The target was a putative acetyltransferase from Actinomycetospora.

Target sequence: MHIRDSVPADLEALVGIWRRAVDATHDFLTTEAVDGFEARVRGELPRAAVRVAVGPDDGPLGFLAARGGEIDMLFVDPAAHGRGVGTALLDDVRAPILTLDVNEQNEAGRAWYGRRGFVATGRSETDGDGLPYPLIHLRRVTPPRSTRDGSAHNGR

Starting minibinder sequence: MSLEEIRRKGREKDPKTYLAYLFIYFVRNFPFKNQGSALFLILSAGYRLASSGDPAAVRQLEEAARRMGVSSLQELADELLRRLEERERRRR

In silico complex, binder last:
């Protein structure tokens, strides 16, 4: 497995990964809602700086988009879970410190990032929209030698 | 449909339809992120309530109303619309 920049030919594979990951973690969404998001994701991926984890046949297994150390998208094909894809994508980010916020009620997400070295550094009473849904601020120092392990699930 | 139109038409119809319009607006105008927002989750509950009557959606909306200190689904929808307006301003 290695990480590379996305190419235009990846687009449908990345959208497929996104769709399968969302279906696996957001089963409460109607098909119509997921279709709407899919159309938007398909339009946005070509304009984003996307890193792709690929298998031996150059087939995409997961992808990440980030701005500096702030993670915008991180999706792993459910079929590739347990192969360290999510960890490899996180370790590929070149920023010395990774940060993200996770909703306090998102216990699965907090556990997932915790197993990958993220620690809580603070709490906000309101989220980025000012809603009274507290956020836990997570931070990880990028290791000087990466450790392989894990997969990514991002549900709310 | 603009947020101003959604406010007018949503208030004219009923709170479930109002929330569903807001969810459709969200889906069409804002990116999906790994760490979905409370705004997204609350609006999706409104859409599920309007489209299927999902009992879990009722509980989610009641909890949101309680957290936000509002006493009705219409007040909740008004508050969520304001947050969509803020997001739109931040898009430039």
């Amino acid at each position: 497995m290695h990480i590379r920049d996305s190419v235009p030919a990846d687009l449908e594979a990345l959208v497929g990964i996104w769709r399968r990951a969302v279906d696996a973690t957001h089963d409460f969404l109607t098909t119509e809602a997921v279709d709407g998001f899919e159309a938007r994701v398909r339009g946005e991926l070509p304009r984003a700086a996307v890193r792709v984890a690929v298998g031996p046949d150059d087939g995409p297994l997961g992808f990440l988009a980030a701005r500096g150390g702030e993670i915008d998208m991180l999706f792993v094909d459910p079929a590739a879970h347990g192969r360290g894809v999510g960890t490899a994508l996180l370790d590929d980010v070149r920023a010395p410190i990774l940060t993200l916020d996770v909703n306090e009620q998102n216990e699965a997400g907090r556990a997932w990032y915790g197993r990958r070295g993220f620690v809580a550094t603070g709490r906000s009473e309101t989220d980025g929209d000012g809603l009274p849904y507290p956020l836990i601020h997570l931070r990880r120092v990028t290791p000087p030698r990466s450790t392989r392990d894990g997969s990514a699930h991002n549900g709310r | 449909m603009s947020l101003e139109e959604i406010r007018r038409k949503g208030r004219e119809k009923d709170p479930k339809t109002y929330l569903a319009y807001l969810f459709i607006y969200f889906v069409r105008n804002f990116p999906f992120k790994n760490q979905g927002s409370a705004l997204f989750l609350i609006l999706s509950a409104g859409y599920r309530l309007a489209s299927s009557g999902d009992p879990a959606a009722v509980r989610q909306l009641e909890e949101a109303a309680r957290r936000m200190g509002v006493s009705s689904l219409q007040e909740l929808a008004d508050e969520l619309l304001r947050r969509l307006e803020e997001r739109e301003r931040r898009r430039r």

All structures and effects on binding described here were predicted by computer, not measured at the bench.

The variant with R28L and R67E was predicted to be a far worse binder than the starting design. Binder Arg28, in helix 2, had only grazed target Arg40, whereas binder Arg67, in helix 4, had hydrogen-bonded to the target's Pro132 backbone and rested on Tyr133. Glutamate cannot donate that bond, a plausible cost, but the variant could not be placed reliably and neither substitution was tested alone.

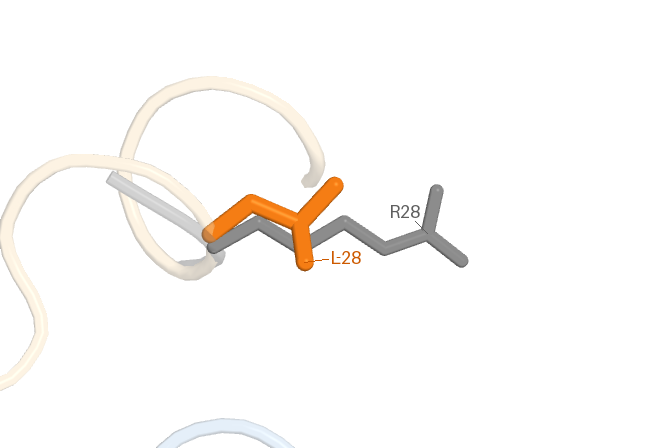
R28L overlaid on the earlier pose, with the old side chain gray and the new one orange; target residues, otherwise blue, are too distant to appear. Throughout, dashed lines are the polar contacts of just the one model drawn; the text goes by what most predictions agree on, which may be fewer bonds.

Following F30E and A64F, predicted affinity fell far below that of the starting design. The binder's loop residue Phe30 had lightly touched target Phe37 and Arg40, and its helix 4 residue Ala64 had just reached target Tyr133. Such marginal contacts did not explain the loss, and no dependable model of the new complex emerged.

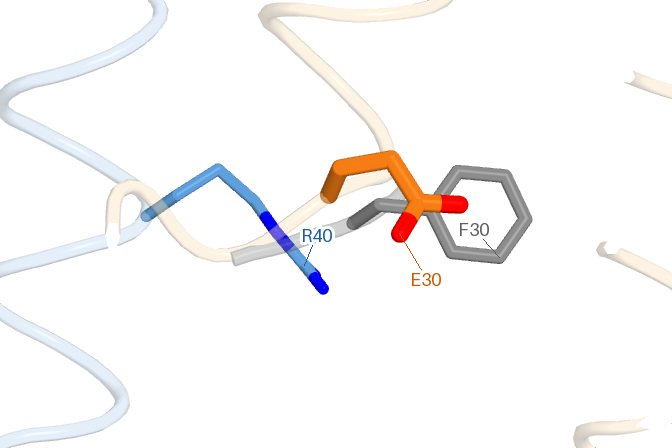
F30E with target Arg40.

The variant combining R28W, L39Y and I42L was expected to bind much more weakly than the starting design. In binder helix 3, Leu39 had lain against target Asp129 and Leu131, and Ile42 against target Tyr133, while binder Arg28 was peripheral. Reshaping the side chains facing this target loop may have spoiled the fit, although the variant's position was too uncertain to tell.

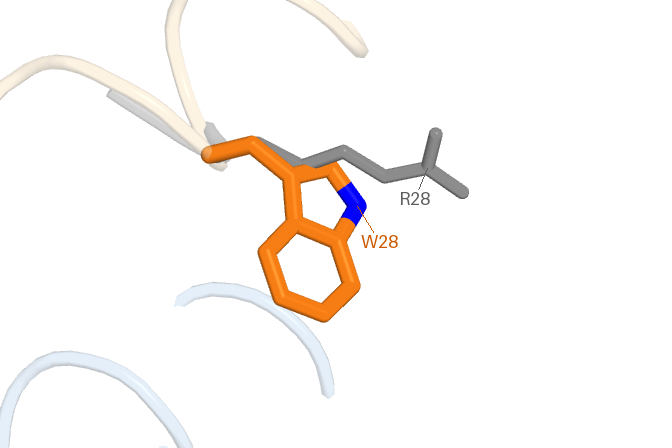
R28W overlaid on the earlier pose, with no target residue near enough to draw.

Together, F30I, N34G and L41A sharply lowered predicted binding relative to the starting design. The binder's loop residue Asn34 had hydrogen-bonded to the target's Leu74 backbone and packed against Leu74 and Phe75. Binder Phe30 had made little contact, and Leu41 none consistently. Glycine removes the side chain and loosens a loop, making N34G a reasonable suspect, but there was no trustworthy pose to confirm this.

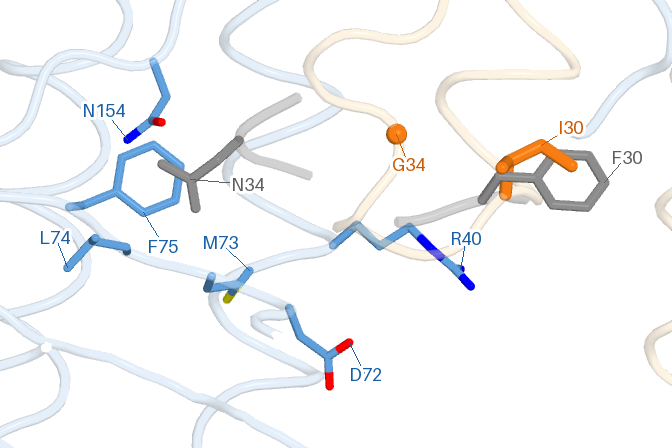
N34G and F30I overlaid on the earlier pose, near target Arg40, Asp72, Met73, Leu74 and Phe75.

When P31Y and A38G were modeled, the complex was greatly stabilized relative to the starting design. In the binder loop, Pro31 had scarcely reached target Arg40 and Glu44, whereas Tyr31 packed against both and against Val41 and Met73. In binder helix 3, Ala38 had contacted target Leu131 and Tyr133; Gly38 instead made a backbone hydrogen bond to target Asp127. Binder Leu41 also settled against target Tyr133.

The aromatic ring probably covered surface that proline could not reach, and glycine may have let the backbone approach more closely. Their contributions could not be separated, and both substitutions were carried forward.

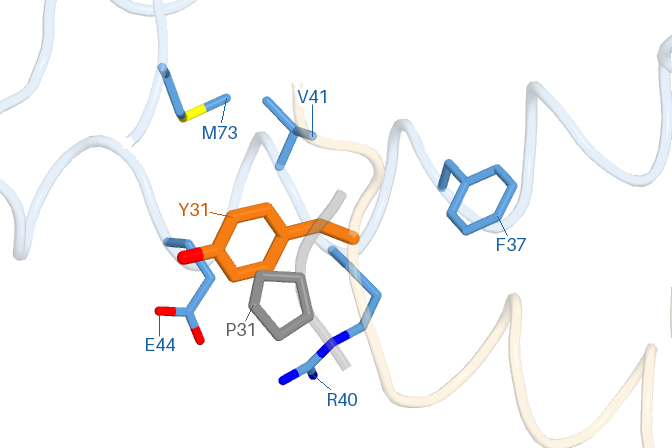
P31Y with target Phe37, Arg40, Val41, Glu44 and Met73.

F23H with V27Y, against the best design so far, came out far weaker in the prediction. In binder helix 2, His23 met target Leu29, where Phe23 had only brushed target Ala33. Binder Val27 had contacted target Ala33 and Phe37, while its tyrosine replacement lay on Leu29 and Phe37 and hydrogen-bonded to His26. However, binder Tyr31 lost target Arg40, and binder Phe32 lost target Trp18 and His26. The new helix contacts appeared to come at the neighboring loop's expense.

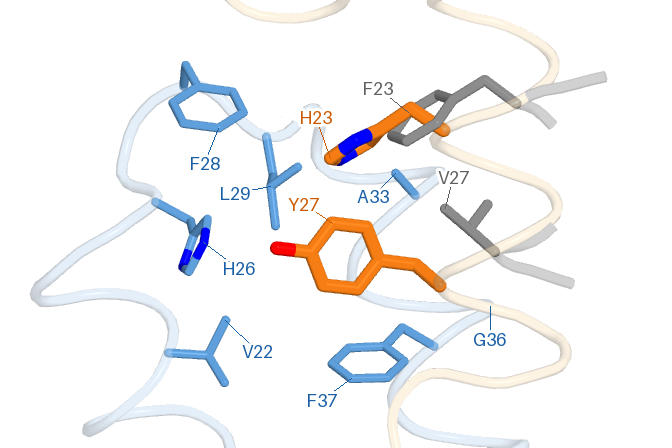
V27Y and F23H with target His26, Leu29, Ala33, Phe37 and nearby residues.

The variant with Y31F, R48G and R83E was modeled as a much poorer binder than the best design so far. Binder Phe31 kept the tyrosine's packing partners, and Gly48 in helix 3 gave up only a faint contact with target Phe28. In binder helix 5, Arg83 had hydrogen-bonded to the backbone of target Asp129 and Gly130; Glu83 retained only the packing against target Leu131. Losing those bonds and placing a negative charge near Asp129 was a likely cause, though not an isolated one.

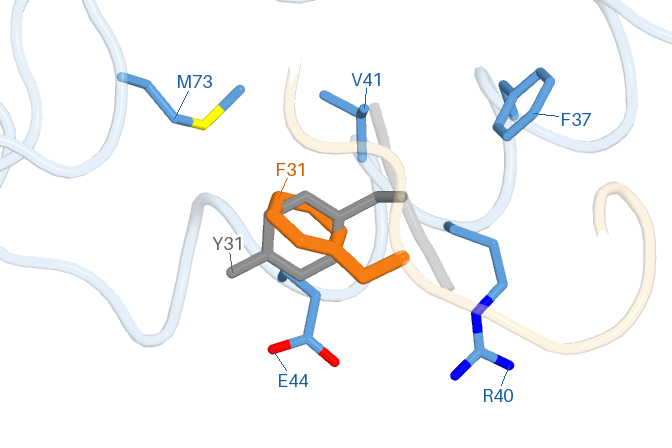
Y31F with target Phe37, Arg40, Val41, Glu44 and Met73.

After I24M, V27A and S51N, computed affinity increased over the best design so far. In binder helix 2, Ile24 had lacked a stable contact, but the longer Met24 reached target Glu32 and Ala33. Binder Ala27 preserved valine's packing against target Ala33 and Phe37 and added a hydrogen bond between its backbone and that of Phe37, perhaps because a smaller side chain let the helices draw closer. Binder position 51, in helix 3, had no consistent target contact before or after. All three substitutions were kept.

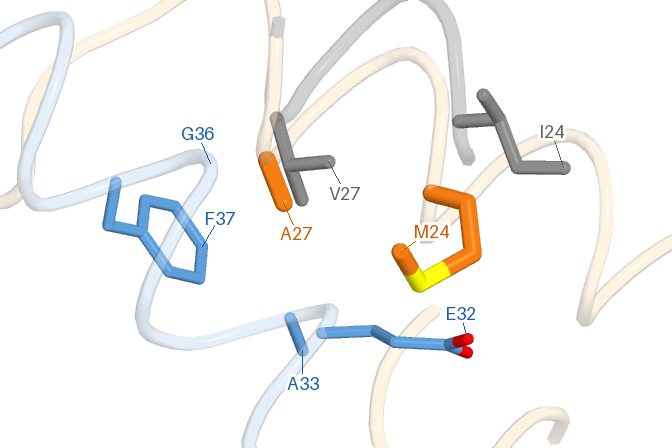
V27A and I24M with target Glu32, Ala33, Gly36 and Phe37.

The F32L variant was expected to bind more tightly than the best design so far. The binder's loop residue Phe32 had touched target Trp18, Val22, His26, Phe37 and Phe75, and leucine retained only Val22 and Phe37. Meanwhile, binder Tyr31 gained packing and a hydrogen bond with target Asp72, and binder Arg28 gained a backbone hydrogen bond to target Arg40. A smaller hydrophobic side chain apparently allowed its neighbors to seat better. F32L was carried forward.

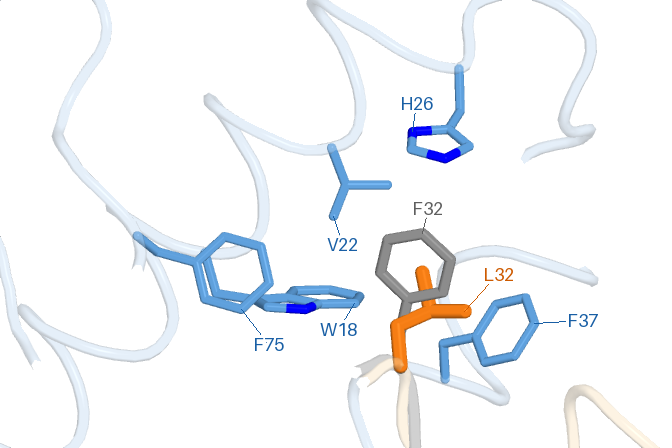
F32L with target Trp18, Val22, His26, Phe37 and Phe75.

F23L and L39F together greatly lowered predicted binding compared with the best design so far. Binder Phe23 had by now been lying against target Leu29 and Phe37, whereas leucine only skimmed Leu29. Binder Phe39 kept the same target partners as Leu39, Asp129 and Leu131, so its extra bulk reached nothing new. The hydrogen bonds gained with F32L disappeared, suggesting that one or both substitutions had shifted the binder.

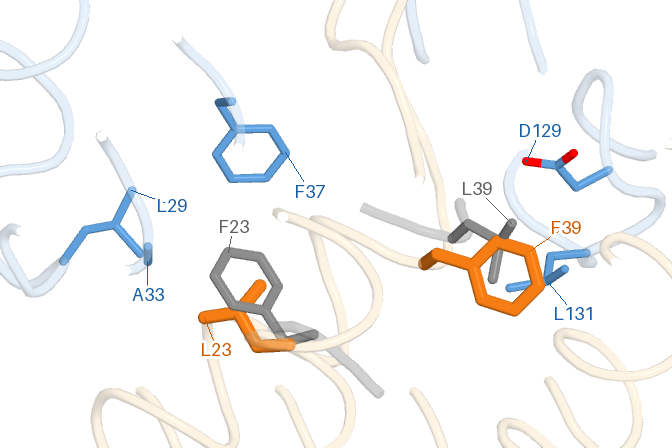
L39F and F23L with target Leu29, Ala33, Phe37, Asp129 and Leu131.

When L39N and F40H were modeled, the complex was strongly destabilized relative to the best design so far. In binder helix 3, Leu39 had packed against target Asp129 and Leu131, and Phe40 against target His26 and Phe37. More polar side chains presumably suited these largely hydrophobic contacts poorly, but the variant had no reliable pose to inspect.

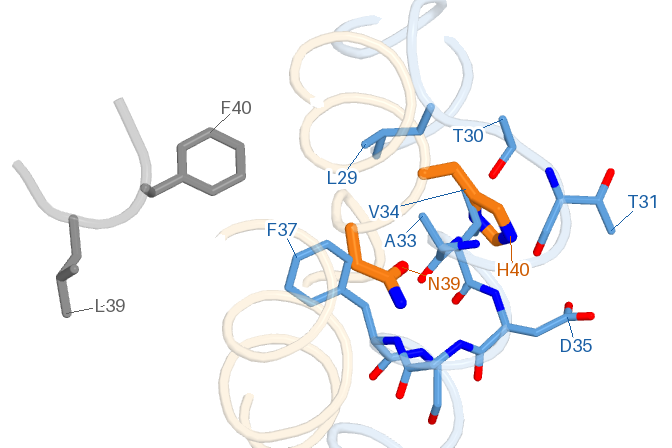
L39N and F40H overlaid on the earlier pose, with the target stretch from Leu29 to Glu38.

L32Y, set against the best design so far, was weaker in predicted binding. Binder Leu32 had contacted target Val22 and Phe37; tyrosine kept Phe37 but exchanged Val22 for Phe75. The hydrogen bonds from binder Arg28 to target Arg40 and from binder Tyr31 to target Asp72 were lost. Both had also been absent with phenylalanine here, supporting the idea that an aromatic ring was too bulky for the loop's best fit.

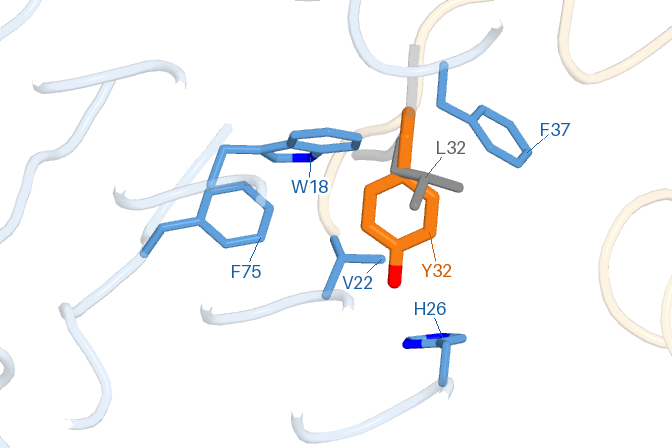
L32Y with target Trp18, Val22, His26, Phe37 and Phe75.

The variant with L39F and R83W was predicted to be a far worse binder than the best design so far. Binder Phe39 again kept leucine's partners. Binder Trp83 lay against target Gly130 and Leu131 but lacked arginine's hydrogen bonds to the Asp129 and Gly130 backbone, and binder Tyr31 lost target Asp72. Packing may have been a poor replacement for those bonds, although L39F, present in an earlier large loss, could also have been responsible.

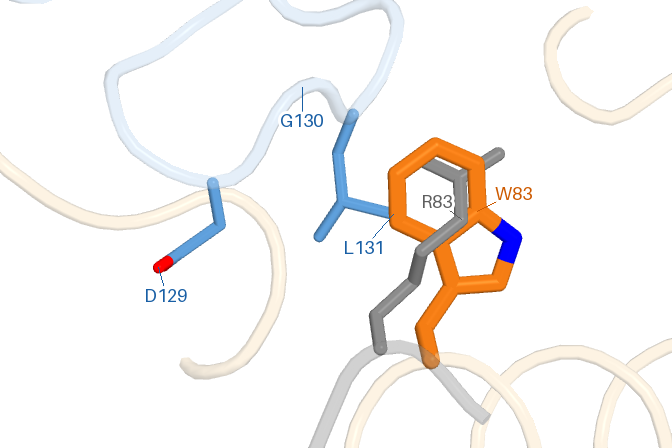
R83W with target Asp129, Gly130 and Leu131.

Following F23S, modeled affinity decreased steeply from that of the best design so far. Binder Phe23 had covered target Leu29 and Phe37, while the small, polar serine made no lasting contact. Binder Tyr31 also lost its packing against target Val41 and its hydrogen bond to Asp72. This single substitution suggested that the ring at position 23 both covered a hydrophobic patch and helped position the binder loop.

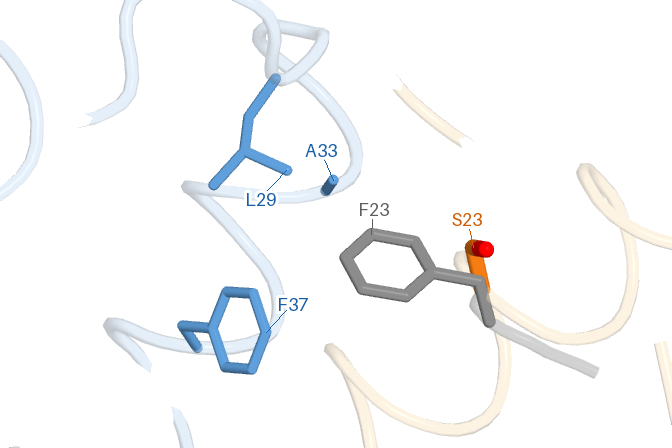
F23S with target Leu29, Ala33 and Phe37.

The A27M variant was expected to bind more weakly than the best design so far. Binder Met27 still touched target Phe37 but lost alanine's backbone hydrogen bond to it and the contact with target Ala33. Binder Phe23 and Phe26 moved off target Phe37 as binder Met24 and Arg28 moved onto it. The longer side chain probably disturbed the close fit of the helices, consistent with the variants carrying valine or tyrosine here.

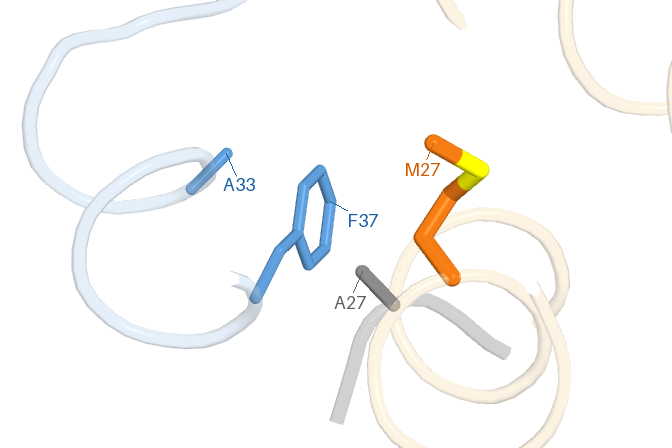
A27M with target Ala33 and Phe37.

The best design overall was the F32L variant, which also carried I24M, V27A, P31Y, A38G and S51N. It was predicted to bind far better than the starting design, with a confidently modeled interface.

Final sequence: MSLEEIRRKGREKDPKTYLAYLFMYFARNFYLKNQGSGLFLILSAGYRLANSGDPAAVRQLEEAARRMGVSSLQELADELLRRLEERERRRR

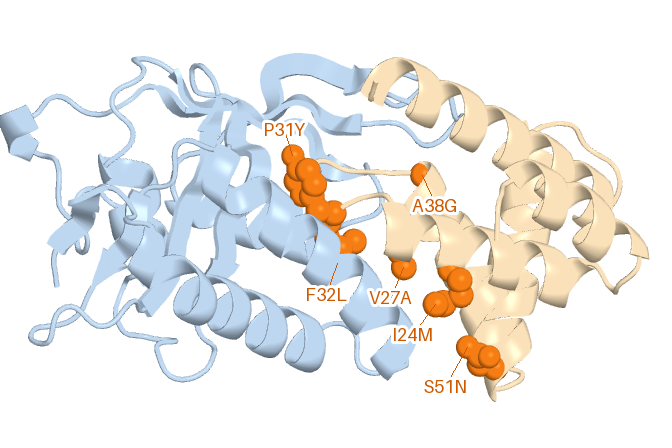
The final complex, with the target pale blue, the binder pale orange and side chains differing from the start as orange spheres.

Overall, the predictions favored hydrophobic cover for target Phe37 and its surroundings, supplied by binder Phe23, Phe26 and Phe40, a small Ala27 and a medium-sized aliphatic Leu32. They also favored binder Tyr31, reaching target Val41, Asp72 and Met73, along with binder Met24 and Gly38, although each of these arrived with other substitutions. Binder Asn34 held the target strand at Leu74. Along the target loop from Asp127 to Tyr133, the preferred design kept aliphatic side chains at binder positions 39 and 42 and arginines at 67 and 83 to bond with the target backbone.

The clearest things to avoid, from single substitutions in the binder, were serine at 23, methionine at 27 and phenylalanine or tyrosine at 32. With less certainty, the predictions for combined substitutions argued against glycine at 34, aromatic or polar residues at 39, histidine at 40, and replacing Arg67 or Arg83.